The target is rhodanese: MWPTTSTNPSTGDCTVPTLSKAVPVTEVPAADPDSARKHFESLLEFETDCWDVHASLEATARNFIVLDVRSPTQYSAGHVGGAENLPHRLISERTLAKYDPEILFVVYCDGPHCNGADRAALQLARLGRRVKKMIGGIEGWKDDGFSLVKD

The starting minibinder is: SREQRLQNFLRRREVYDQFWYAKQRFADNPEALEEVREANRAMIRYAHDSEIFRRLRRLEYQAFEAGNTDPEAAARILREIRRIAEAADQ

Backbone model:
Amino acid sequence: MWPTTSTNPSTGDCTVPTLSKAVPVTEVPAADPDSARKHFESLLEFETDCWDVHASLEATARNFIVLDVRSPTQYSAGHVGGAENLPHRLISERTLAKYDPEILFVVYCDGPHCNGADRAALQLARLGRRVKKMIGGIEGWKDDGFSLVKD
Amino acid sequence: SREQRLQNFLRRREVYDQFWYAKQRFADNPEALEEVREANRAMIRYAHDSEIFRRLRRLEYQAFEAGNTDPEAAARILREIRRIAEAADQ
């Protein structure tokens, strides 16, 4: 199978392979291999999980704040004990003003595939804040058998 | 160690991801879903032990395959996962 039946509009041109139209996979170039290695080796610098968060909340000293970035209705229906509610769309300099600028935020949303925690983490980082995402979210928390607090 | 913590994290993520799909697959069967949930809790507890974790994961895969034609066999396999984890607790 060959792509020589291409609809390239140039009539006098020996068609160079596809550089006049980038394909989506390569439009954003991949990282060099060393950068890719560092990224995949350093996942725990950006993420944590329900197991480690639960263990850390059992400790008497805490050096992080858990943010539930879901809606207030979802938060009231059940959240991680001690978590504060700050919906990801409301993260701003104003809503963060009450928090120590150097505190680590640990953010979560509904489940392992919800985008809200990623959006919250990105926004916090753009505002110069320290953040990790707790993978698994509320669903992972419940799956591990950990209890929720209701308002 | 840092590498062990990373491996534990990756194994727990795998279980969370798979169970998210299982909840959808078994949405109409809460009894089966509860068996899968208990098996997954066992695997989470053993994320630190690669041999036990791999064995439990293989059994869970076998249970899902059997469930298409023999739900009773699938249930037995899921309960075996729990028995293995309980034995390892001792």

The site is a largely acidic surface built from two parts of the target chain. One runs from E41 to D52 and includes the hydrophobic L43, L44 and W51. The other runs from I135 to G145 and carries E139, D143 and D144, with the P112 and H113 loop alongside. The binder lays its first helix across this surface, and its second helix reaches the target's W51, D143 and D144. All the structures here are modeled, and every effect on binding is a prediction drawn from them, not a measurement.

In this model, W20Y/R37Q/R45K appears to leave the binder better at binding the target. The tyrosine rests against the target's P112 and H113, as the tryptophan did. Q37 gives up a salt bridge to target D143, while K45 settles onto target W51, which the arginine only grazed. Binder Y16 also gains a hydrogen bond to the backbone of that tryptophan. No single edit can take the credit, and all three are carried forward as the running best.

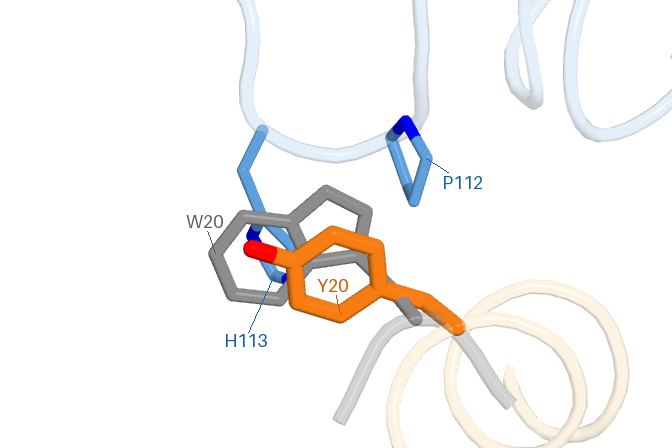
W20Y beside target P112 and H113, with the old side chain in gray, the new one in orange and target residues in blue. The close-ups each come from a single predicted structure, whose polar contacts are dashed; the text goes by what most predictions agree on, which may be fewer bonds.

Applied to the running best, L6F/Y20F is predicted to disfavor binding strongly. F6 lies against target L43 and L44, where the leucine met E41 and L43. F20 keeps the tyrosine's packing on target P112 and H113. Farther off, binder F9 and Y16 both leave target D49, and Y16 loses its new backbone hydrogen bond. The bulkier ring at position 6 may shift the helix, but the missing hydroxyl at 20 could also matter. Neither edit is kept.

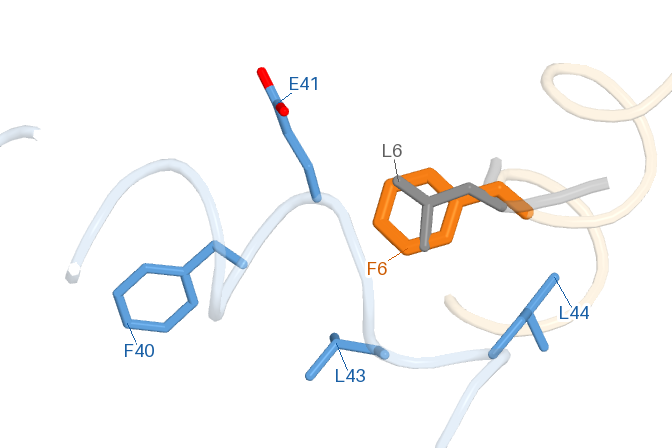
L6F with target F40, E41, L43 and L44.

Predicted affinity for the D17T/I44T variant goes up. The isoleucine simply packed on target W51; the threonine keeps that contact and hydrogen bonds to both W51 and target D144. A small side chain with a methyl and a hydroxyl seems well suited to a spot between an indole and a carboxylate. T17 only brushes target P112, though removing an aspartate may help near so acidic a surface. Binder Y20 also gains a hydrogen bond to target H113. The pair joins the running best.

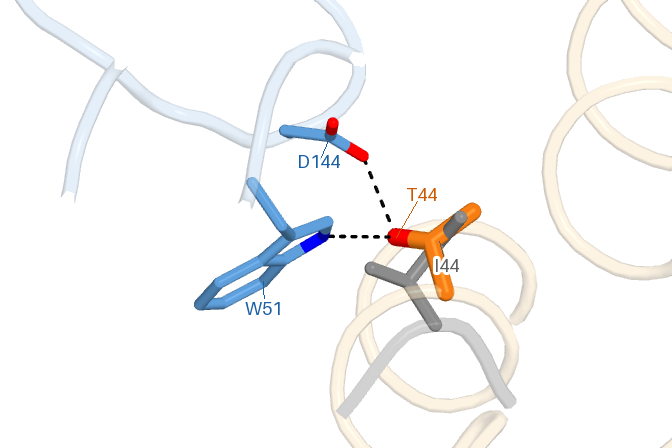
I44T with target W51 and D144.

Variant L6I/K23A behaves in the model as a severely compromised binder. K23, in the first helix, formed salt bridges with target E139 and D143, and alanine makes no lasting contact. I6 retains only target L44, where leucine also reached E41 and L43. Both ends of the helix's contact surface are thinned at once, so the blame can't be divided, and both edits are dropped.

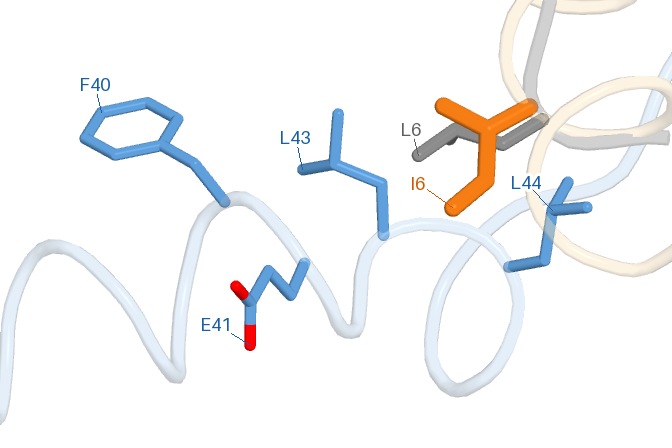
L6I with target F40, E41, L43 and L44.

Introduced into this binder, F9L/K45R is a predicted setback for binding. L9 touches the same target residues as the phenylalanine, namely L43, L44, E47, T48 and I135, and R45 stays on target W51. The contacts say little about the loss, though leucine may fill the space at position 9 less completely than a ring. The running best stands.

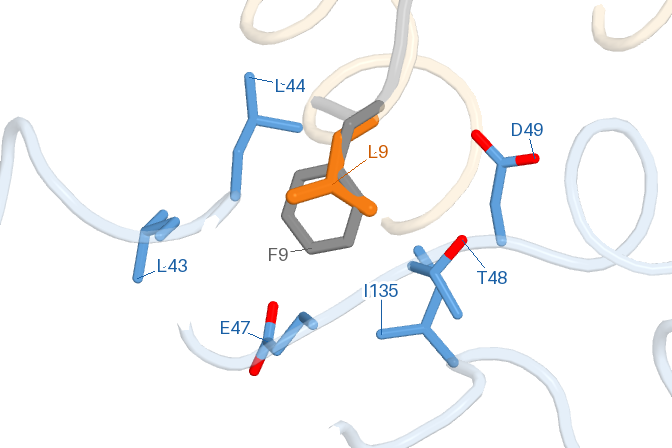
F9L among target L43, L44, E47, T48, D49 and I135.

Y20E comes out as probably looser than the running best. The glutamate still lies against target P112 and H113, but it lacks the tyrosine's hydrogen bond to H113 and brings a negative charge close to target E139 and D143. This edit stands alone, so the cost belongs to position 20, most likely through repulsion and the loss of the ring. Y20 stays.

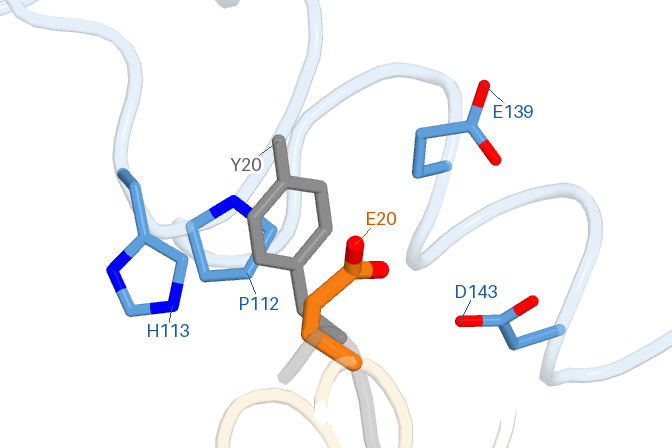
Y20E with target P112, H113, E139 and D143.

In this model, R5K/F9L/N29H appears to leave the binder worse at binding the target. K5 preserves the arginine's salt bridge to target D52 and adds packing on target L44. L9 again keeps the phenylalanine's neighbors, and loop position 29 stays clear of the target. Elsewhere, binder R12 loses its bridge to D52 and Y20 its hydrogen bond to target H113. F9L is a reasonable suspect, having now appeared in two unfavorable designs, but neither isolates it. These edits are discarded.

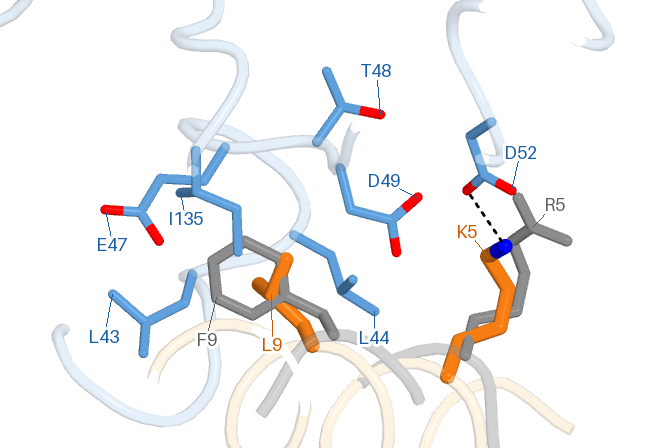
F9L and R5K with target L43, L44, E47, D52 and I135.

Applied to the running best, Y61N is computed to be about neutral for binding. Position 61 is in the binder's third helix, and neither residue makes a steady contact with the target, which fits the lack of effect. The tyrosine is retained.

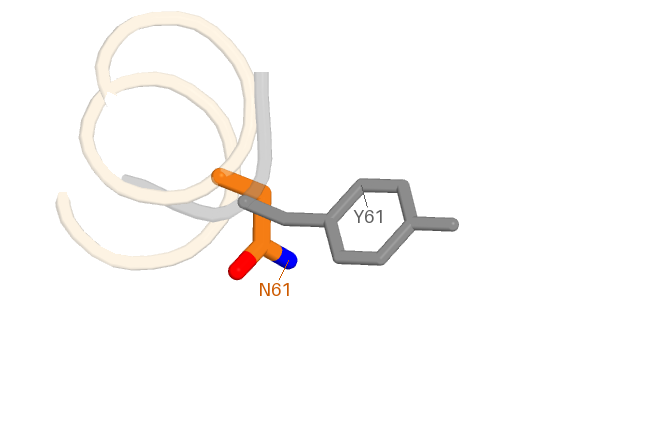
Y61N, with no target residue near enough to be drawn.

Predicted affinity for the F19R/Y20W variant goes down sharply. R19 keeps the phenylalanine's contact with target D143 and adds a salt bridge to D144, while W20 both packs on the target's P112 and H113 loop and hydrogen bonds to the histidine. Binder Q37 and R41 lose hydrogen bonds to the target backbone, though R41 finds another. The contacts don't account for so large a drop, and an added salt bridge is evidently no guarantee. Neither edit is adopted.

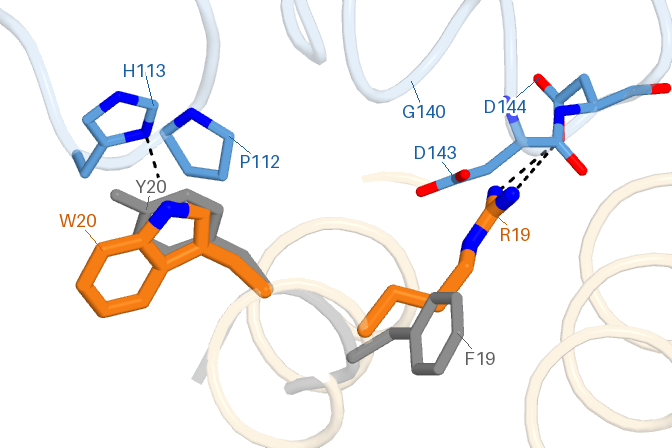
Y20W and F19R with target P112, H113, D143 and D144.

Variant R2M/R12L/Q37Y behaves as a much poorer binder in the prediction. L12 still packs on target D49 and W51 but cannot make the arginine's salt bridges to D49 and D52. M2 gives up a bridge to target E45, and Y37 loses the glutamine's hydrogen bond to the backbone of target K142. Binder R41 also comes away from target D144. Stripping two positive charges from an acidic interface is a plausible cause, and the running best is unchanged.

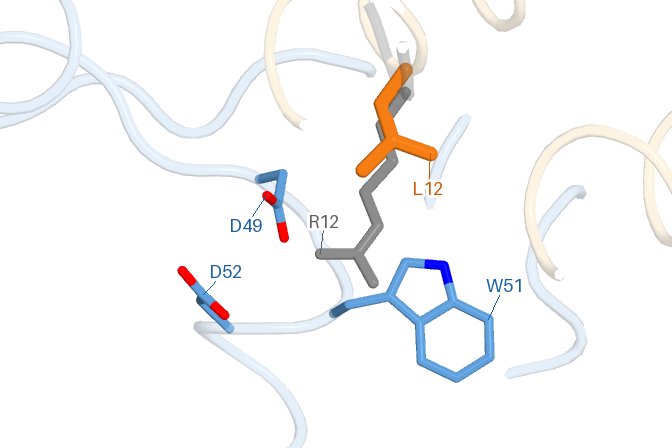
R12L with target D49, W51 and D52.

Introduced into this binder, R5A is a modeled setback for binding. The salt bridge to target D52 disappears, and alanine hardly reaches target L44. Binder L6 also slips off L44, and Y20 loses its hydrogen bond to target H113. As a lone edit, this shows that the arginine contributes, presumably through its charge and reach, so R5 remains.

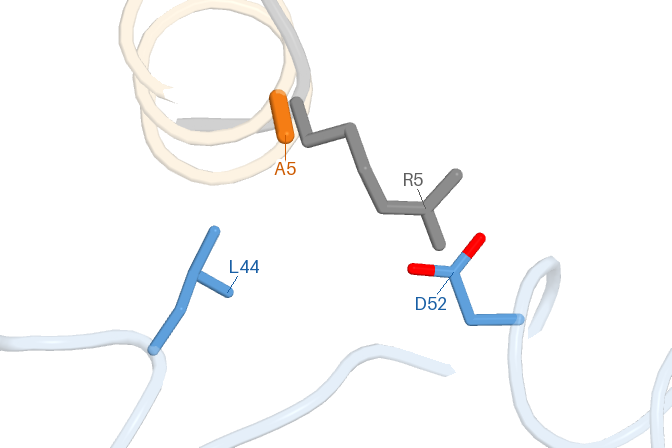
R5A with target L44 and D52.

N40S comes out as probably tighter than the running best. The asparagine, in the second helix, had no steady target contact, and serine only skims target D143. Binder R12 actually loses its bridge to target D52, F19 its packing on D143, and Q37 its backbone hydrogen bond. The contacts leave the gain unexplained, although a smaller side chain might let the helix sit more comfortably. S40 becomes part of the running best.

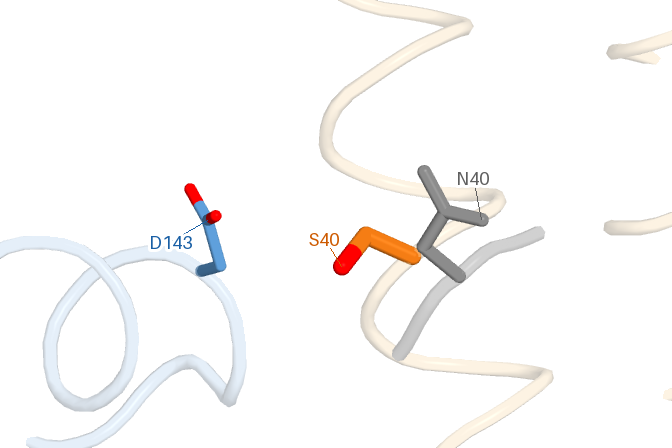
N40S beside target D143.

In this model, R5I/S40H appears to leave the binder far worse at binding the target. I5 trades the salt bridge with target D52 for packing on L44. H40 reaches farther than serine, lying on target D143 and hydrogen bonding to D144, but binder K23 loses its bridge to target E139 and Y20 its hydrogen bond to H113. The result agrees with R5A, and crowding at position 40 may add to the cost. Both edits are set aside.

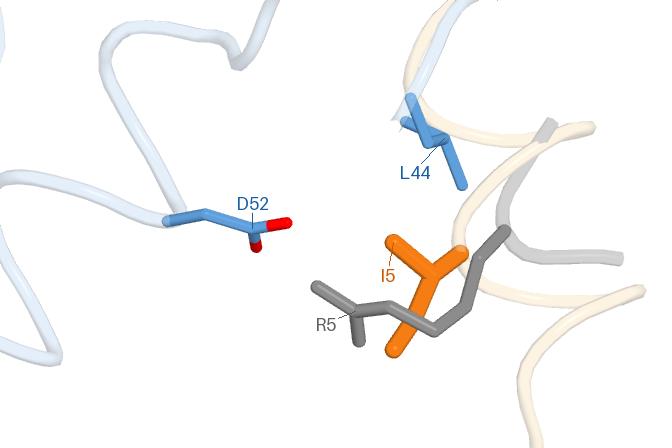
R5I with target L44 and D52.

Applied to the running best, R12Q/Y20K is expected to disfavor binding heavily. Q12 still touches target D49 but loses the salt bridge to it, along with the packing on target W51. K20 stays against target P112 and H113, exchanging the hydrogen bond to H113 for a bridge to E139. That new charge pair does not rescue the design, and R12 and Y20 stay.

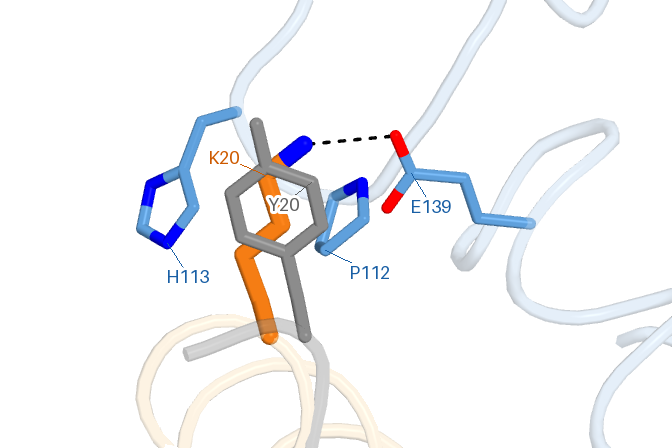
Y20K with target P112, H113 and E139.

Predicted affinity for the F9S variant goes down. Phenylalanine lay among target L43, L44, E47, T48 and I135, whereas serine only grazes L44 and I135. With no other edit involved, the likely explanation is lost hydrophobic packing, which also fits the designs containing the smaller leucine. F9 is kept.

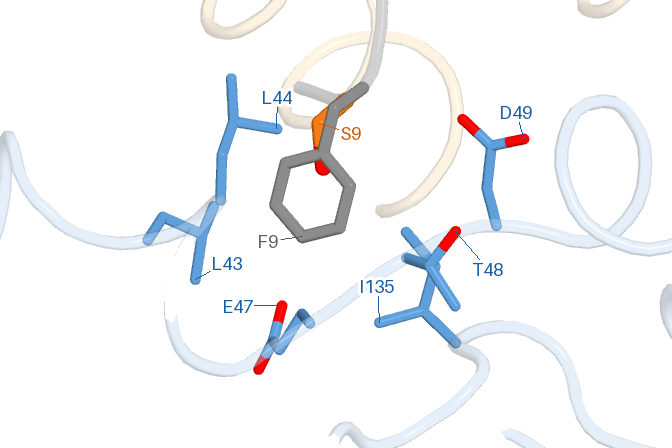
F9S among target L43, L44, E47, T48, D49 and I135.

Variant Y16F/Y20E/Q37I behaves in the model as a badly weakened binder. Without its hydroxyl, F16 cannot hydrogen bond to target D144; it stays over G136 and G140 but moves away from C50 and I135 toward P112. E20 leaves the target's loop and again sits near E139 and D143, while I37 loses even a slight touch on D143. Binder T44 also loses its hydrogen bonds. The drop exceeds that seen earlier for Y20E alone, suggesting that the Y16 hydroxyl matters, without proving it. None of the edits is retained.

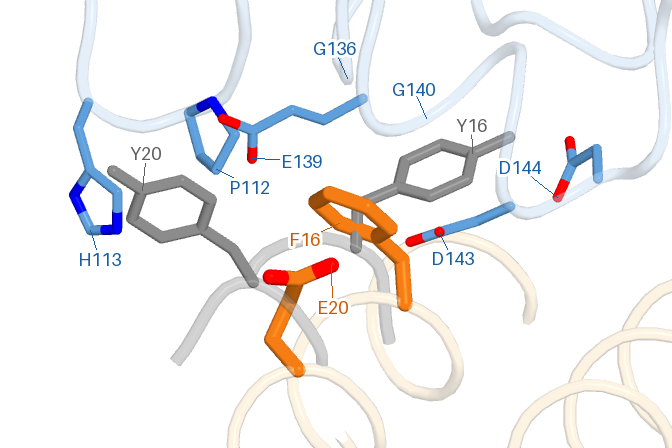
Y16F and Y20E with target P112, H113, G136, E139, G140, D143 and D144.

Introduced into this binder, R5H/Y16N/R41K is a large predicted setback for binding. Asparagine is too short to cover the tyrosine's patch of target C50, I135, G136 and G140, and it loses the hydrogen bond to D144. H5 packs on target L44 and offers D52 a hydrogen bond in place of a salt bridge. K41 shifts from target D144 to G145 and the D143 backbone, and binder T44 comes off target W51. Emptying the center of the interface probably contributes, and these edits are dropped too.

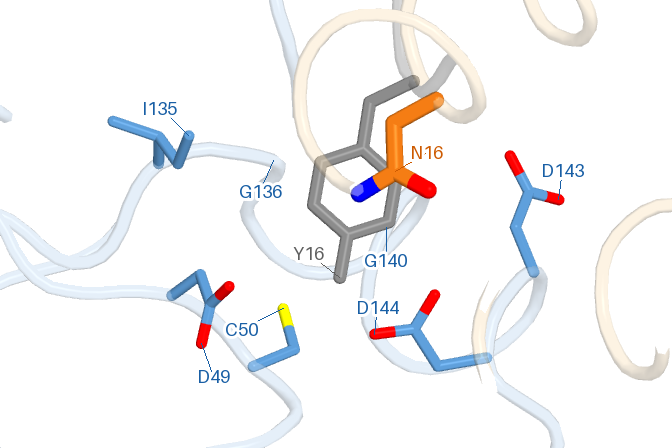
Y16N with target C50, I135, G136, G140, D143 and D144.

The best design overall is the one completed by N40S. It carries D17T/W20Y/R37Q/N40S/I44T/R45K, has a confidently modeled interface, and is predicted to bind far better than the start.

Its sequence is: SREQRLQNFLRRREVYTQFYYAKQRFADNPEALEEVQEASRAMTKYAHDSEIFRRLRRLEYQAFEAGNTDPEAAARILREIRRIAEAADQ

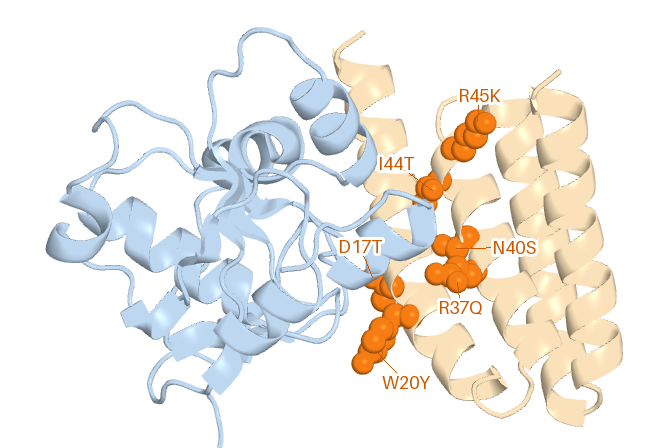
The final complex, with the target in pale blue, the binder in pale orange and side chains that differ from the start as orange spheres.

Against this target, the predictions favor a first helix that presents aromatic rings flanked by positive charges. The binder's rings are F9 against target L43, L44 and I135, Y16 over target G136 and G140 with its hydroxyl on D144, and Y20 on target P112 and H113. Leucine is the preferred residue at binder position 6, beside target L43 and L44. Binder R5 pairs with target D52, R12 with D49, R13 with E47, and K23 with E139 and D143. On the second helix, the models favor a small serine at 40 and a threonine at 44 that hydrogen bonds to target W51 and D144, with binder R41 resting on D144 and K45 on W51.

Single edits support R5, F9, Y20 and S40 directly; the other preferences rest on combined edits or on contacts alone. The predictions argue against shrinking the aromatic side chains, neutralizing the first helix's charge pairs, or placing an acid at binder position 20. They also caution against judging an edit by the contacts it adds, since several designs gain a salt bridge or hydrogen bond and still fare much worse in the model.